Client: The target is a KTSC domain-containing protein from Xanthomonadaceae.

Target sequence: MAWKKVESYSFGYRHSDKKFWVYYTLENTNTTTQLFVTPTQFTALAQLFTSSQSVNYETTGGYFSTGAHTLA

Starting antibody Fv, numbered sequentially along each chain: VH: EVQLVESGGGLVQPGGSLRLSCAASGFTFSFSPAHWVRQAPGKGLEWVASIFSLIGSTSYADSVKGRFTISADTSKNTAYLQMNSLRAEDTAVYYCARTEIPLGSGSPSRFPYYLDYWGQGTLVTVSS VL: DIQMTQSPSSLSASVGDRVTITCRASQSIDDDLAWYQQKPGKAPKLLIYSASTLQSGVPSRFSGSRSGTDFTLTISSLQPEDFATYYCQQVYSKTNTFGQGTKVEIK

Predicted starting complex, target first:
Amino acid sequence: MAWKKVESYSFGYRHSDKKFWVYYTLENTNTTTQLFVTPTQFTALAQLFTSSQSVNYETTGGYFSTGAHTLA
Amino acid sequence: EVQLVESGGGLVQPGGSLRLSCAASGFTFSFSPAHWVRQAPGKGLEWVASIFSLIGSTSYADSVKGRFTISADTSKNTAYLQMNSLRAEDTAVYYCARTEIPLGSGSPSRFPYYLDYWGQGTLVTVSS
Amino acid sequence: DIQMTQSPSSLSASVGDRVTITCRASQSIDDDLAWYQQKPGKAPKLLIYSASTLQSGVPSRFSGSRSGTDFTLTISSLQPEDFATYYCQQVYSKTNTFGQGTKVEIK
């Protein structure tokens, strides 16, 4: 089990077949992951990715997380 | 048909600069990472740099960081390697290679950067 | 950096022989390993990816396997066109690395 920072990402939509995707890379890896998503998932992930300076991925369970945010 | 054609190699003095080009056809660098790998005469393979334009990702070997810059012009479907402050140990055949990332229709997929197609290389010689 | 130690550095074999080439990774790289074939004066060609998956168009006499951090390329029956230098590559880390190569020569 390991958390890795999402280093780069790109959201995309192909009109010819209405497919939505996210491409992302993780720190210290030589790999791109292509994730096809529903329109609802696309919107939710876009909000998650843009809501923080840092998004992390857990490689065993497949979780995206912004990590801890401490409120006053 | 997939093709990669490198150009721009030649003889250059130490401290000089050279720009290599890799023109692609049969696929687009917009959706495929591009790579430079070099091979010194009589030696093994050494990865130099990678770029994936779609996501804005670049990476470099420690031996070339700060001296070399990889870039791509997706409108010309061409990748570049700008080599500055060249040294004798940079003498090598420079290969362009790509990673295919199929735009799949159903499965989440992980694409490690295997080099599934290579150009024929361009020779760079750094000598006084 | 992850070091890939390839052995042997060269070997001589006869047509029809079973040939085994190994690479050891200095740490776990999962299955993120490729094998390439390079003939003199030519660019490398991808043979195997994901440690054991044969690239399209590669003859079935080639196979790859993993045991922990030890990876093996096997040619079940060596053919005249298989004289080449073979390289492994780990693609697990961003600073990806090749083994030093194994030259296969005919006796």

Consultant: Every structure and outcome here is a computational prediction, and none is a measurement.

Client: After heavy-chain Pro102→Glu and Phe111→Leu with light-chain Tyr92→Arg, does binding go down?

Consultant: Yes, predicted binding falls sharply, so the starting design remains the parent. In it, heavy-chain Pro102 makes a backbone hydrogen bond to target Gln34, while Phe111 rests against that glutamine and pairs backbones with target Thr32. Light-chain Tyr92 grazes the target's Asn28–Asn30 loop. The variant has no reliable docked structure, so the loss cannot be traced to one substitution.

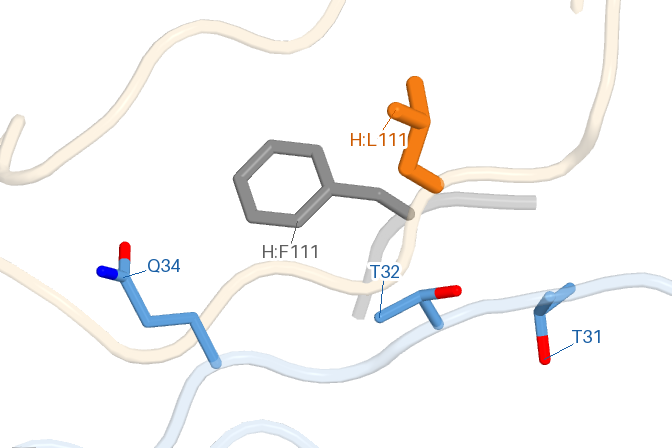
Heavy-chain Phe111→Leu beside target Thr31, Thr32 and Gln34, with the old side chain gray, the new one orange and target residues blue. Throughout, dashed lines are the polar contacts of just the one model drawn; some don't hold up in repeat predictions, and the text doesn't count them.

Client: Is binding worse or better with heavy-chain Leu103→Tyr and Ser109→Gln plus light-chain Lys94→Asn?

Consultant: Worse, by prediction, and the parent stays. Heavy-chain Leu103 normally touches target Tyr23, and Ser109 pairs backbones with target Gln34. Light-chain Lys94 bonds to the backbone of target Asn28 and forms a salt bridge with target Glu7. Asparagine lacks the charge for that bridge, a plausible cost, but the variant's placement is uncertain.

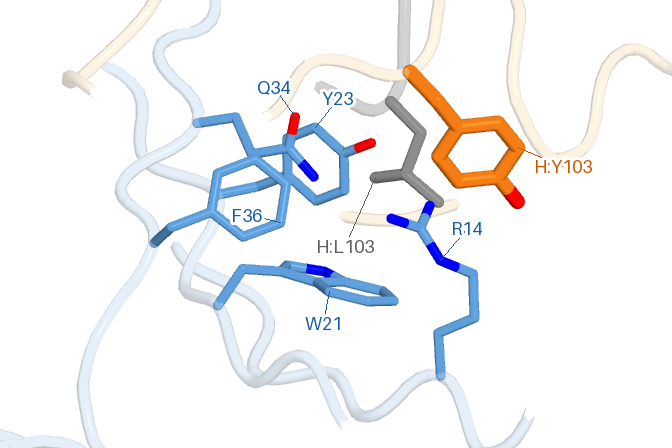
Heavy-chain Leu103→Tyr with target Arg14, Trp21, Tyr23 and Phe36.

Client: Does heavy-chain Leu103→Phe alone damage the interface?

Consultant: No, it is predicted to benefit binding, and this becomes the parent. The side chain trades target Tyr23 for Arg14, Trp21 and Phe36. A flat ring probably suits those aromatic neighbours and arginine's planar charged group better than leucine does. Heavy-chain Ser107 also gains packing and a hydrogen bond with target Phe36, and heavy-chain Arg110 a hydrogen bond to target Thr31.

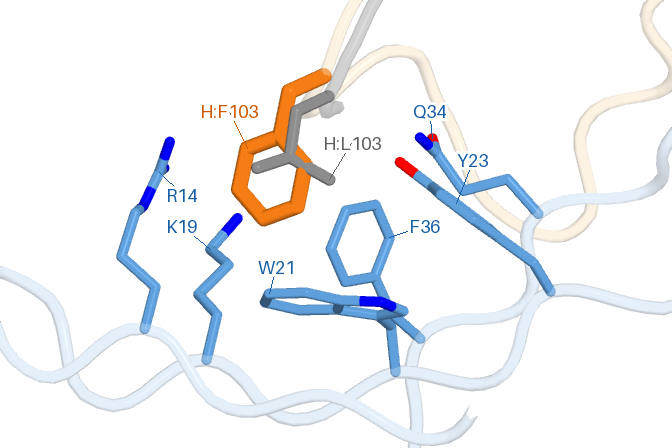
Heavy-chain Leu103→Phe with target Arg14, Trp21, Tyr23 and Phe36.

Client: What do heavy-chain Pro108→Ile and Ser109→Thr with light-chain Asn96→Ser do to affinity?

Consultant: They reduce predicted affinity and are dropped. Heavy-chain Ile108 lies against target Thr33 and Leu35, which proline only brushes, and Thr109 keeps the backbone bond to target Gln34. However, the shorter light-chain Ser96 scarcely reaches target Asn30, where asparagine packs, and heavy-chain Ser107 lets go of target Phe36. Those losses may outweigh the gain.

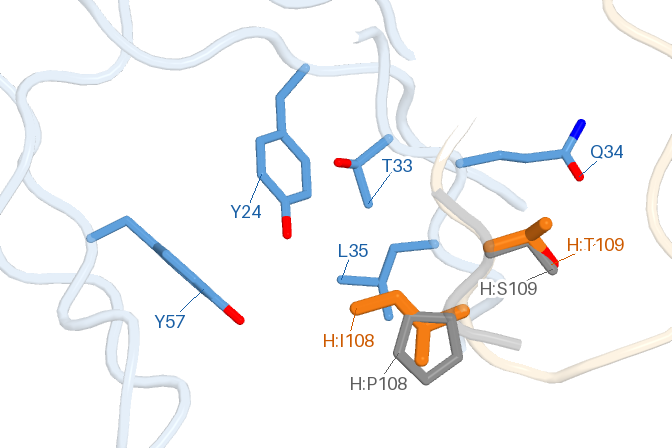
Heavy-chain Pro108→Ile and Ser109→Thr near target Thr33, Gln34 and Leu35.

Client: With heavy-chain Leu54→Ile, would the complex be more or less stable?

Consultant: About equally stable in the model, so the parent is kept. Either side chain at this CDR-H2 position contacts target Tyr23. Isoleucine adds a backbone hydrogen bond to target Ser10, while heavy-chain Ile55 shifts from target Ser10 and Thr25 to Tyr23 and Tyr24. It looks like an even exchange.

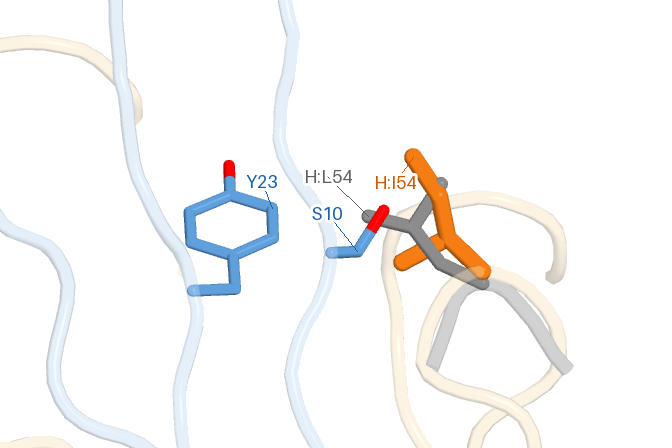
Heavy-chain Leu54→Ile beside target Ser10 and Tyr23.

Client: Does binding drop after heavy-chain Phe103→Leu and Pro112→Leu with light-chain Asn96→Trp?

Consultant: Yes, it is predicted to drop steeply, and none is kept. The step removes the helpful ring at heavy-chain 103, the rigid proline against target Thr31 and the small asparagine against target Asn30. Reverting to leucine probably contributes, but without a trustworthy pose the others' share is unknown.

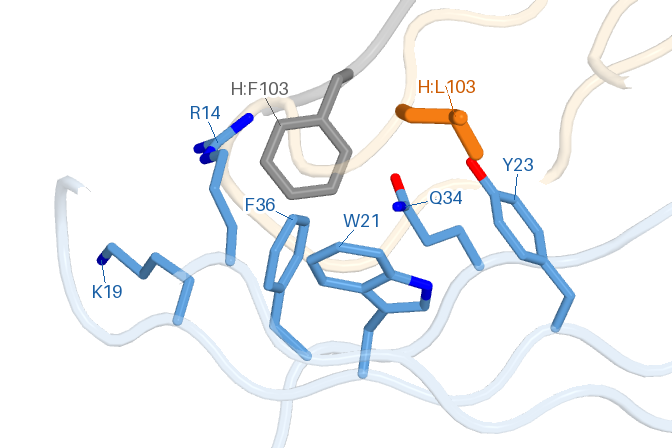
Heavy-chain Phe103→Leu with target Arg14, Trp21, Tyr23 and Phe36.

Client: Do heavy-chain Pro102→Gln, Phe103→Tyr and Arg110→His make binding worse or better?

Consultant: Worse is the prediction, so the parent stands. Heavy-chain Tyr103 still meets target Arg14, Trp21 and Phe36. But Gln102 loses proline's backbone bond to target Gln34, and His110 bonds to target Thr33 where arginine bonds to Thr31. Heavy-chain Phe111 also slips off target Gln34. Removing proline may loosen CDR-H3, though tyrosine's hydroxyl or the histidine could matter too.

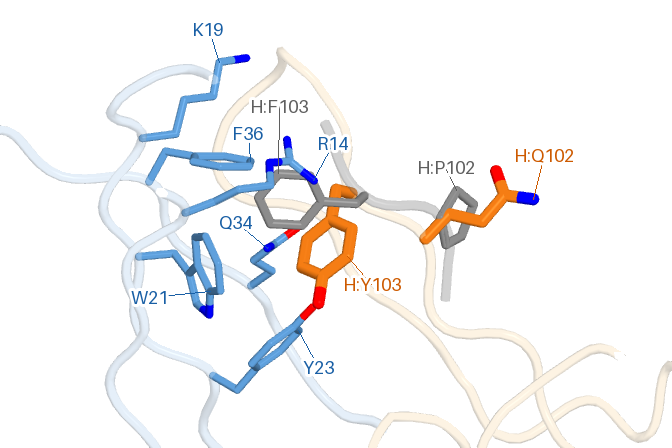
Heavy-chain Phe103→Tyr and Pro102→Gln near target Arg14, Trp21, Gln34 and Phe36.

Client: Would heavy-chain Leu54→Arg, Gly106→Pro and Phe111→Val harm the interface?

Consultant: Yes, binding is expected to suffer, and they are discarded. Arg54 keeps contact with target Tyr23 and adds a backbone bond to target Ser10. Pro106 loses glycine's faint touch on target Gln34 and Phe36. Val111 holds the backbone pairing with target Thr32 but no longer packs against Gln34, presumably being too short. The hydrogen bonds from heavy-chain Pro102 and Arg110 also disappear.

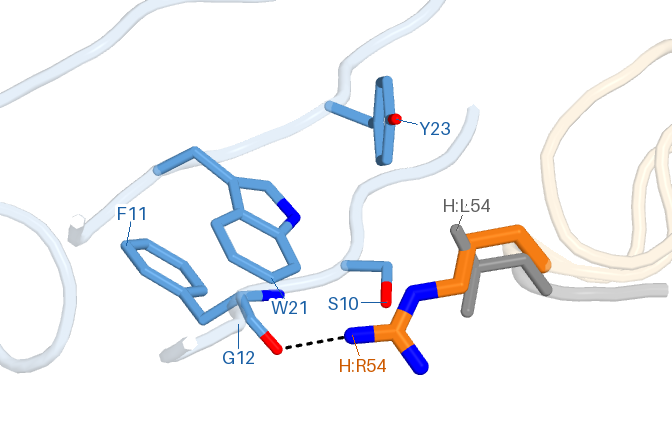
Heavy-chain Leu54→Arg near target Ser10, Trp21 and Tyr23.

Client: How does affinity respond to heavy-chain Ile55→Leu and Pro108→Glu with light-chain Thr95→Val?

Consultant: Computed affinity rises, and all three enter the parent. Heavy-chain Glu108 packs against target Thr33 and Leu35, which proline only skims, and heavy-chain Ser107 now pairs backbones with target Phe36. That longer pairing may offset some losses: Leu55 keeps target Tyr9 and Ser10 but leaves Ser8 and Thr25, and heavy-chain Pro102 loses its bond to target Gln34. Light-chain 95 has no lasting target contact before or after. No single substitution can take the credit.

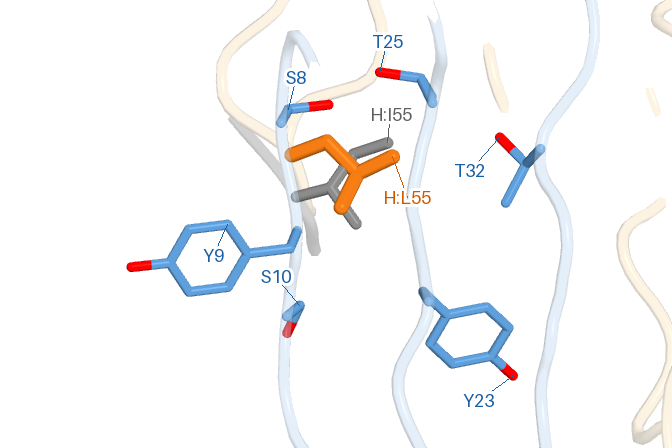
Heavy-chain Ile55→Leu with target Ser8, Tyr9, Ser10 and Thr25.

Client: Would heavy-chain Ile101→Val, Ser107→Asn and Ser109→Thr leave the complex more or less stable?

Consultant: Less stable, as modelled, so they are left out. Asn107 and Thr109 preserve the backbone bonds to target Phe36 and Gln34, and Val101 loses only a glancing contact with target Thr32. Heavy-chain Glu108 even gains a hydrogen bond to target Tyr24. The contacts do not explain this decline.

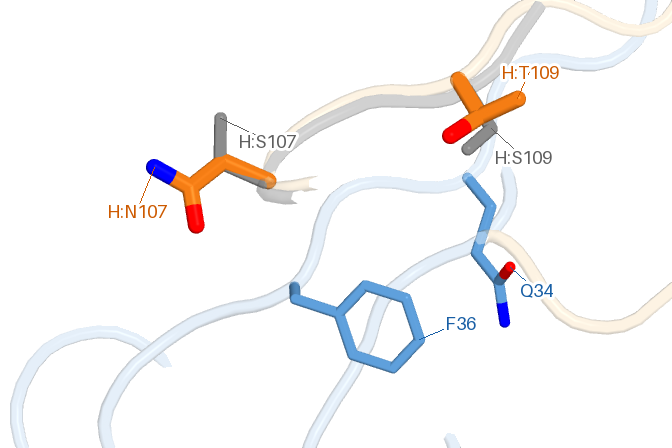
Heavy-chain Ser107→Asn and Ser109→Thr beside target Gln34 and Phe36.

Client: After light-chain Asp32→Tyr, does binding go down?

Consultant: No, predicted binding stays level, and the parent is unchanged. Aspartate at this CDR-L1 position makes no consistent target contact. Tyrosine just reaches target Thr31, while heavy-chain Arg110 stops packing there.

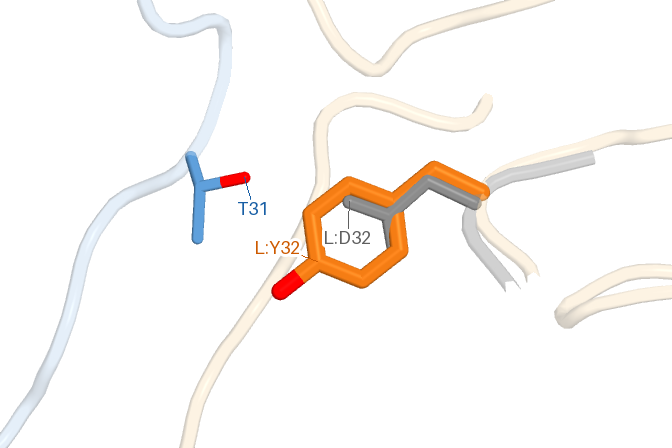
Light-chain Asp32→Tyr near target Thr31.

Client: Is binding better or worse with heavy-chain Leu54→Pro and Pro112→Ser plus light-chain Lys94→His?

Consultant: Far worse, by prediction, and the step is rejected. In the parent, heavy-chain Leu54 sits against target Ser10 and Tyr23, and Pro112 grazes target Asn30 and Thr31. Adding one proline and removing another could reshape both loops, and a mostly neutral histidine is unlikely to sustain lysine's salt bridge to target Glu7. These are inferences, since the variant yields no dependable complex.

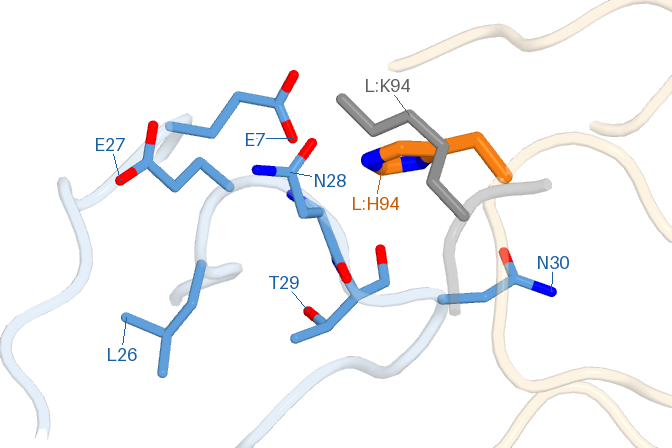
Light-chain Lys94→His with target Glu7, Asn28 and Asn30.

Client: Does heavy-chain Ser30→Arg damage the interface?

Consultant: No, binding is expected to hold, though with no gain the parent keeps serine. Neither residue at this CDR-H1 position steadily engages the target, which probably explains the indifference.

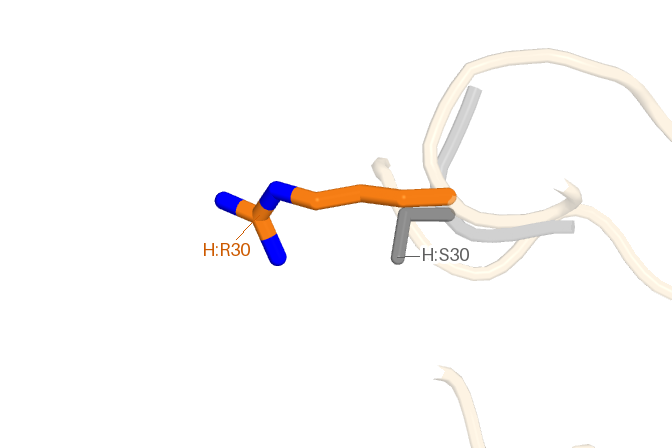
Heavy-chain Ser30→Arg, with no target residue close enough to draw.

Client: What do heavy-chain Leu54→Phe and light-chain Asp32→Tyr and Ser93→Leu do to affinity?

Consultant: They raise predicted affinity, giving a new parent. Heavy-chain Phe54 contacts target Ser10 and Tyr23 as leucine does, perhaps fitting the tyrosine ring better. Light-chain Leu93, like serine, only skims the target's Asn28–Asn30 loop, and Tyr32 brushes target Thr31, where heavy-chain Arg110 loses its packing. Heavy-chain Leu55 moves from target Tyr9 and Ser10 to Ser8. Since Asp32→Tyr alone is neutral, the gain probably involves the other substitutions or their combination.

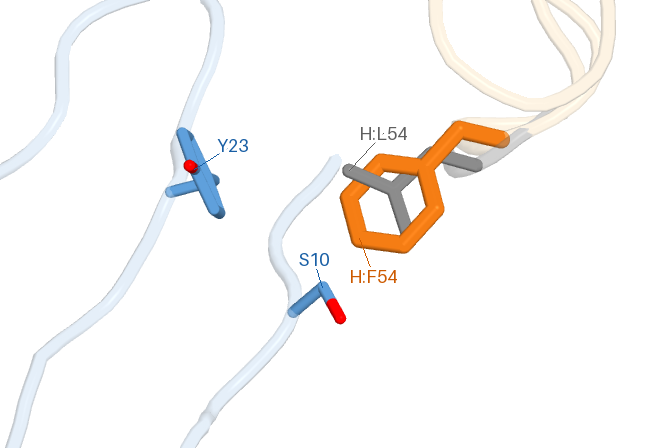
Heavy-chain Leu54→Phe beside target Ser10 and Tyr23.

Client: If light-chain Tyr32→Arg goes in, is the complex more or less stable?

Consultant: About as stable, by computation, so tyrosine stays. Both only graze target Thr31. Heavy-chain Leu55 picks up target Tyr9 and heavy-chain Arg110 picks up target Thr33, without evident benefit.

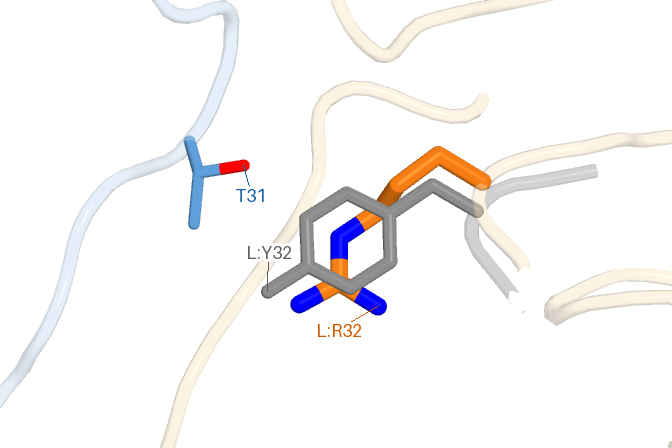
Light-chain Tyr32→Arg near target Thr31.

Client: Does binding fall after heavy-chain Phe31→Leu, Ser109→Tyr and Phe111→Gly?

Consultant: Yes, modelled binding falls a long way, and the parent is retained. There, Phe31 leans on target Tyr23, while Ser109 and Phe111 pair backbones with target Gln34 and Thr32. A bulky tyrosine and a flexible glycine might disrupt that pairing, but the variant cannot be placed with confidence.

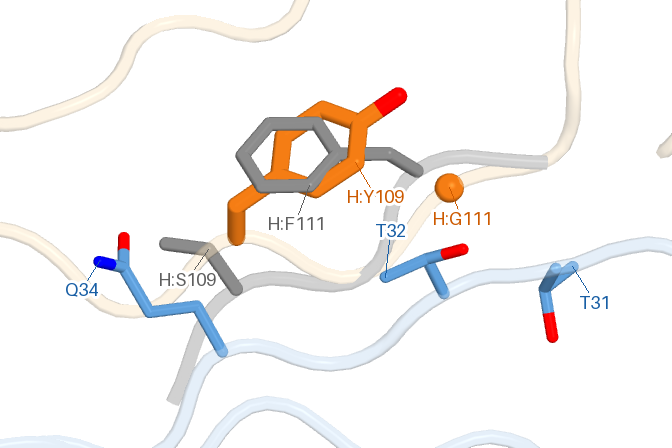
Heavy-chain Ser109→Tyr and Phe111→Gly with target Thr31, Thr32 and Gln34.

Client: Which design is best overall?

Consultant: The one carrying heavy-chain Leu54→Phe, Ile55→Leu, Leu103→Phe and Pro108→Glu, with light-chain Asp32→Tyr, Ser93→Leu and Thr95→Val. It is predicted to bind far better than the start, through a confidently modelled interface.

Its sequence: VH: EVQLVESGGGLVQPGGSLRLSCAASGFTFSFSPAHWVRQAPGKGLEWVASIFSFLGSTSYADSVKGRFTISADTSKNTAYLQMNSLRAEDTAVYYCARTEIPFGSGSESRFPYYLDYWGQGTLVTVSS VL: DIQMTQSPSSLSASVGDRVTITCRASQSIDDYLAWYQQKPGKAPKLLIYSASTLQSGVPSRFSGSRSGTDFTLTISSLQPEDFATYYCQQVYLKVNTFGQGTKVEIK

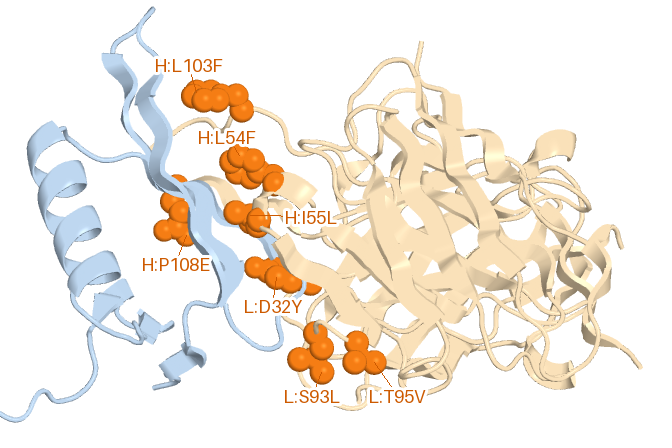
The whole final complex, with the target pale blue, the binder pale orange and side chains that differ from the start as orange spheres.

Client: What does this target want from a binder?

Consultant: The predictions favor a CDR-H3 running along a target strand and into the adjoining loop, with heavy-chain Ser107, Ser109, Phe111 and Tyr113 pairing backbones with target Phe36, Gln34, Thr32 and Asn30. The clearest side-chain preference is phenylalanine at heavy-chain 103, against target Arg14, Trp21 and Phe36. The best design also has heavy-chain Phe31 and Phe54 around target Tyr23, heavy-chain Glu108 across target Thr33 and Leu35, and positively charged light-chain Lys94 facing target Glu7, though none of their contributions is isolated.

The predictions argue against shrinking heavy-chain Phe111, enlarging Ser109, replacing Pro102 or Pro112, or changing light-chain Lys94 or Asn96. Every step containing such a substitution fares worse, although always alongside other changes. Heavy-chain 30 and light-chain 32 look tolerant, with little to offer on their own.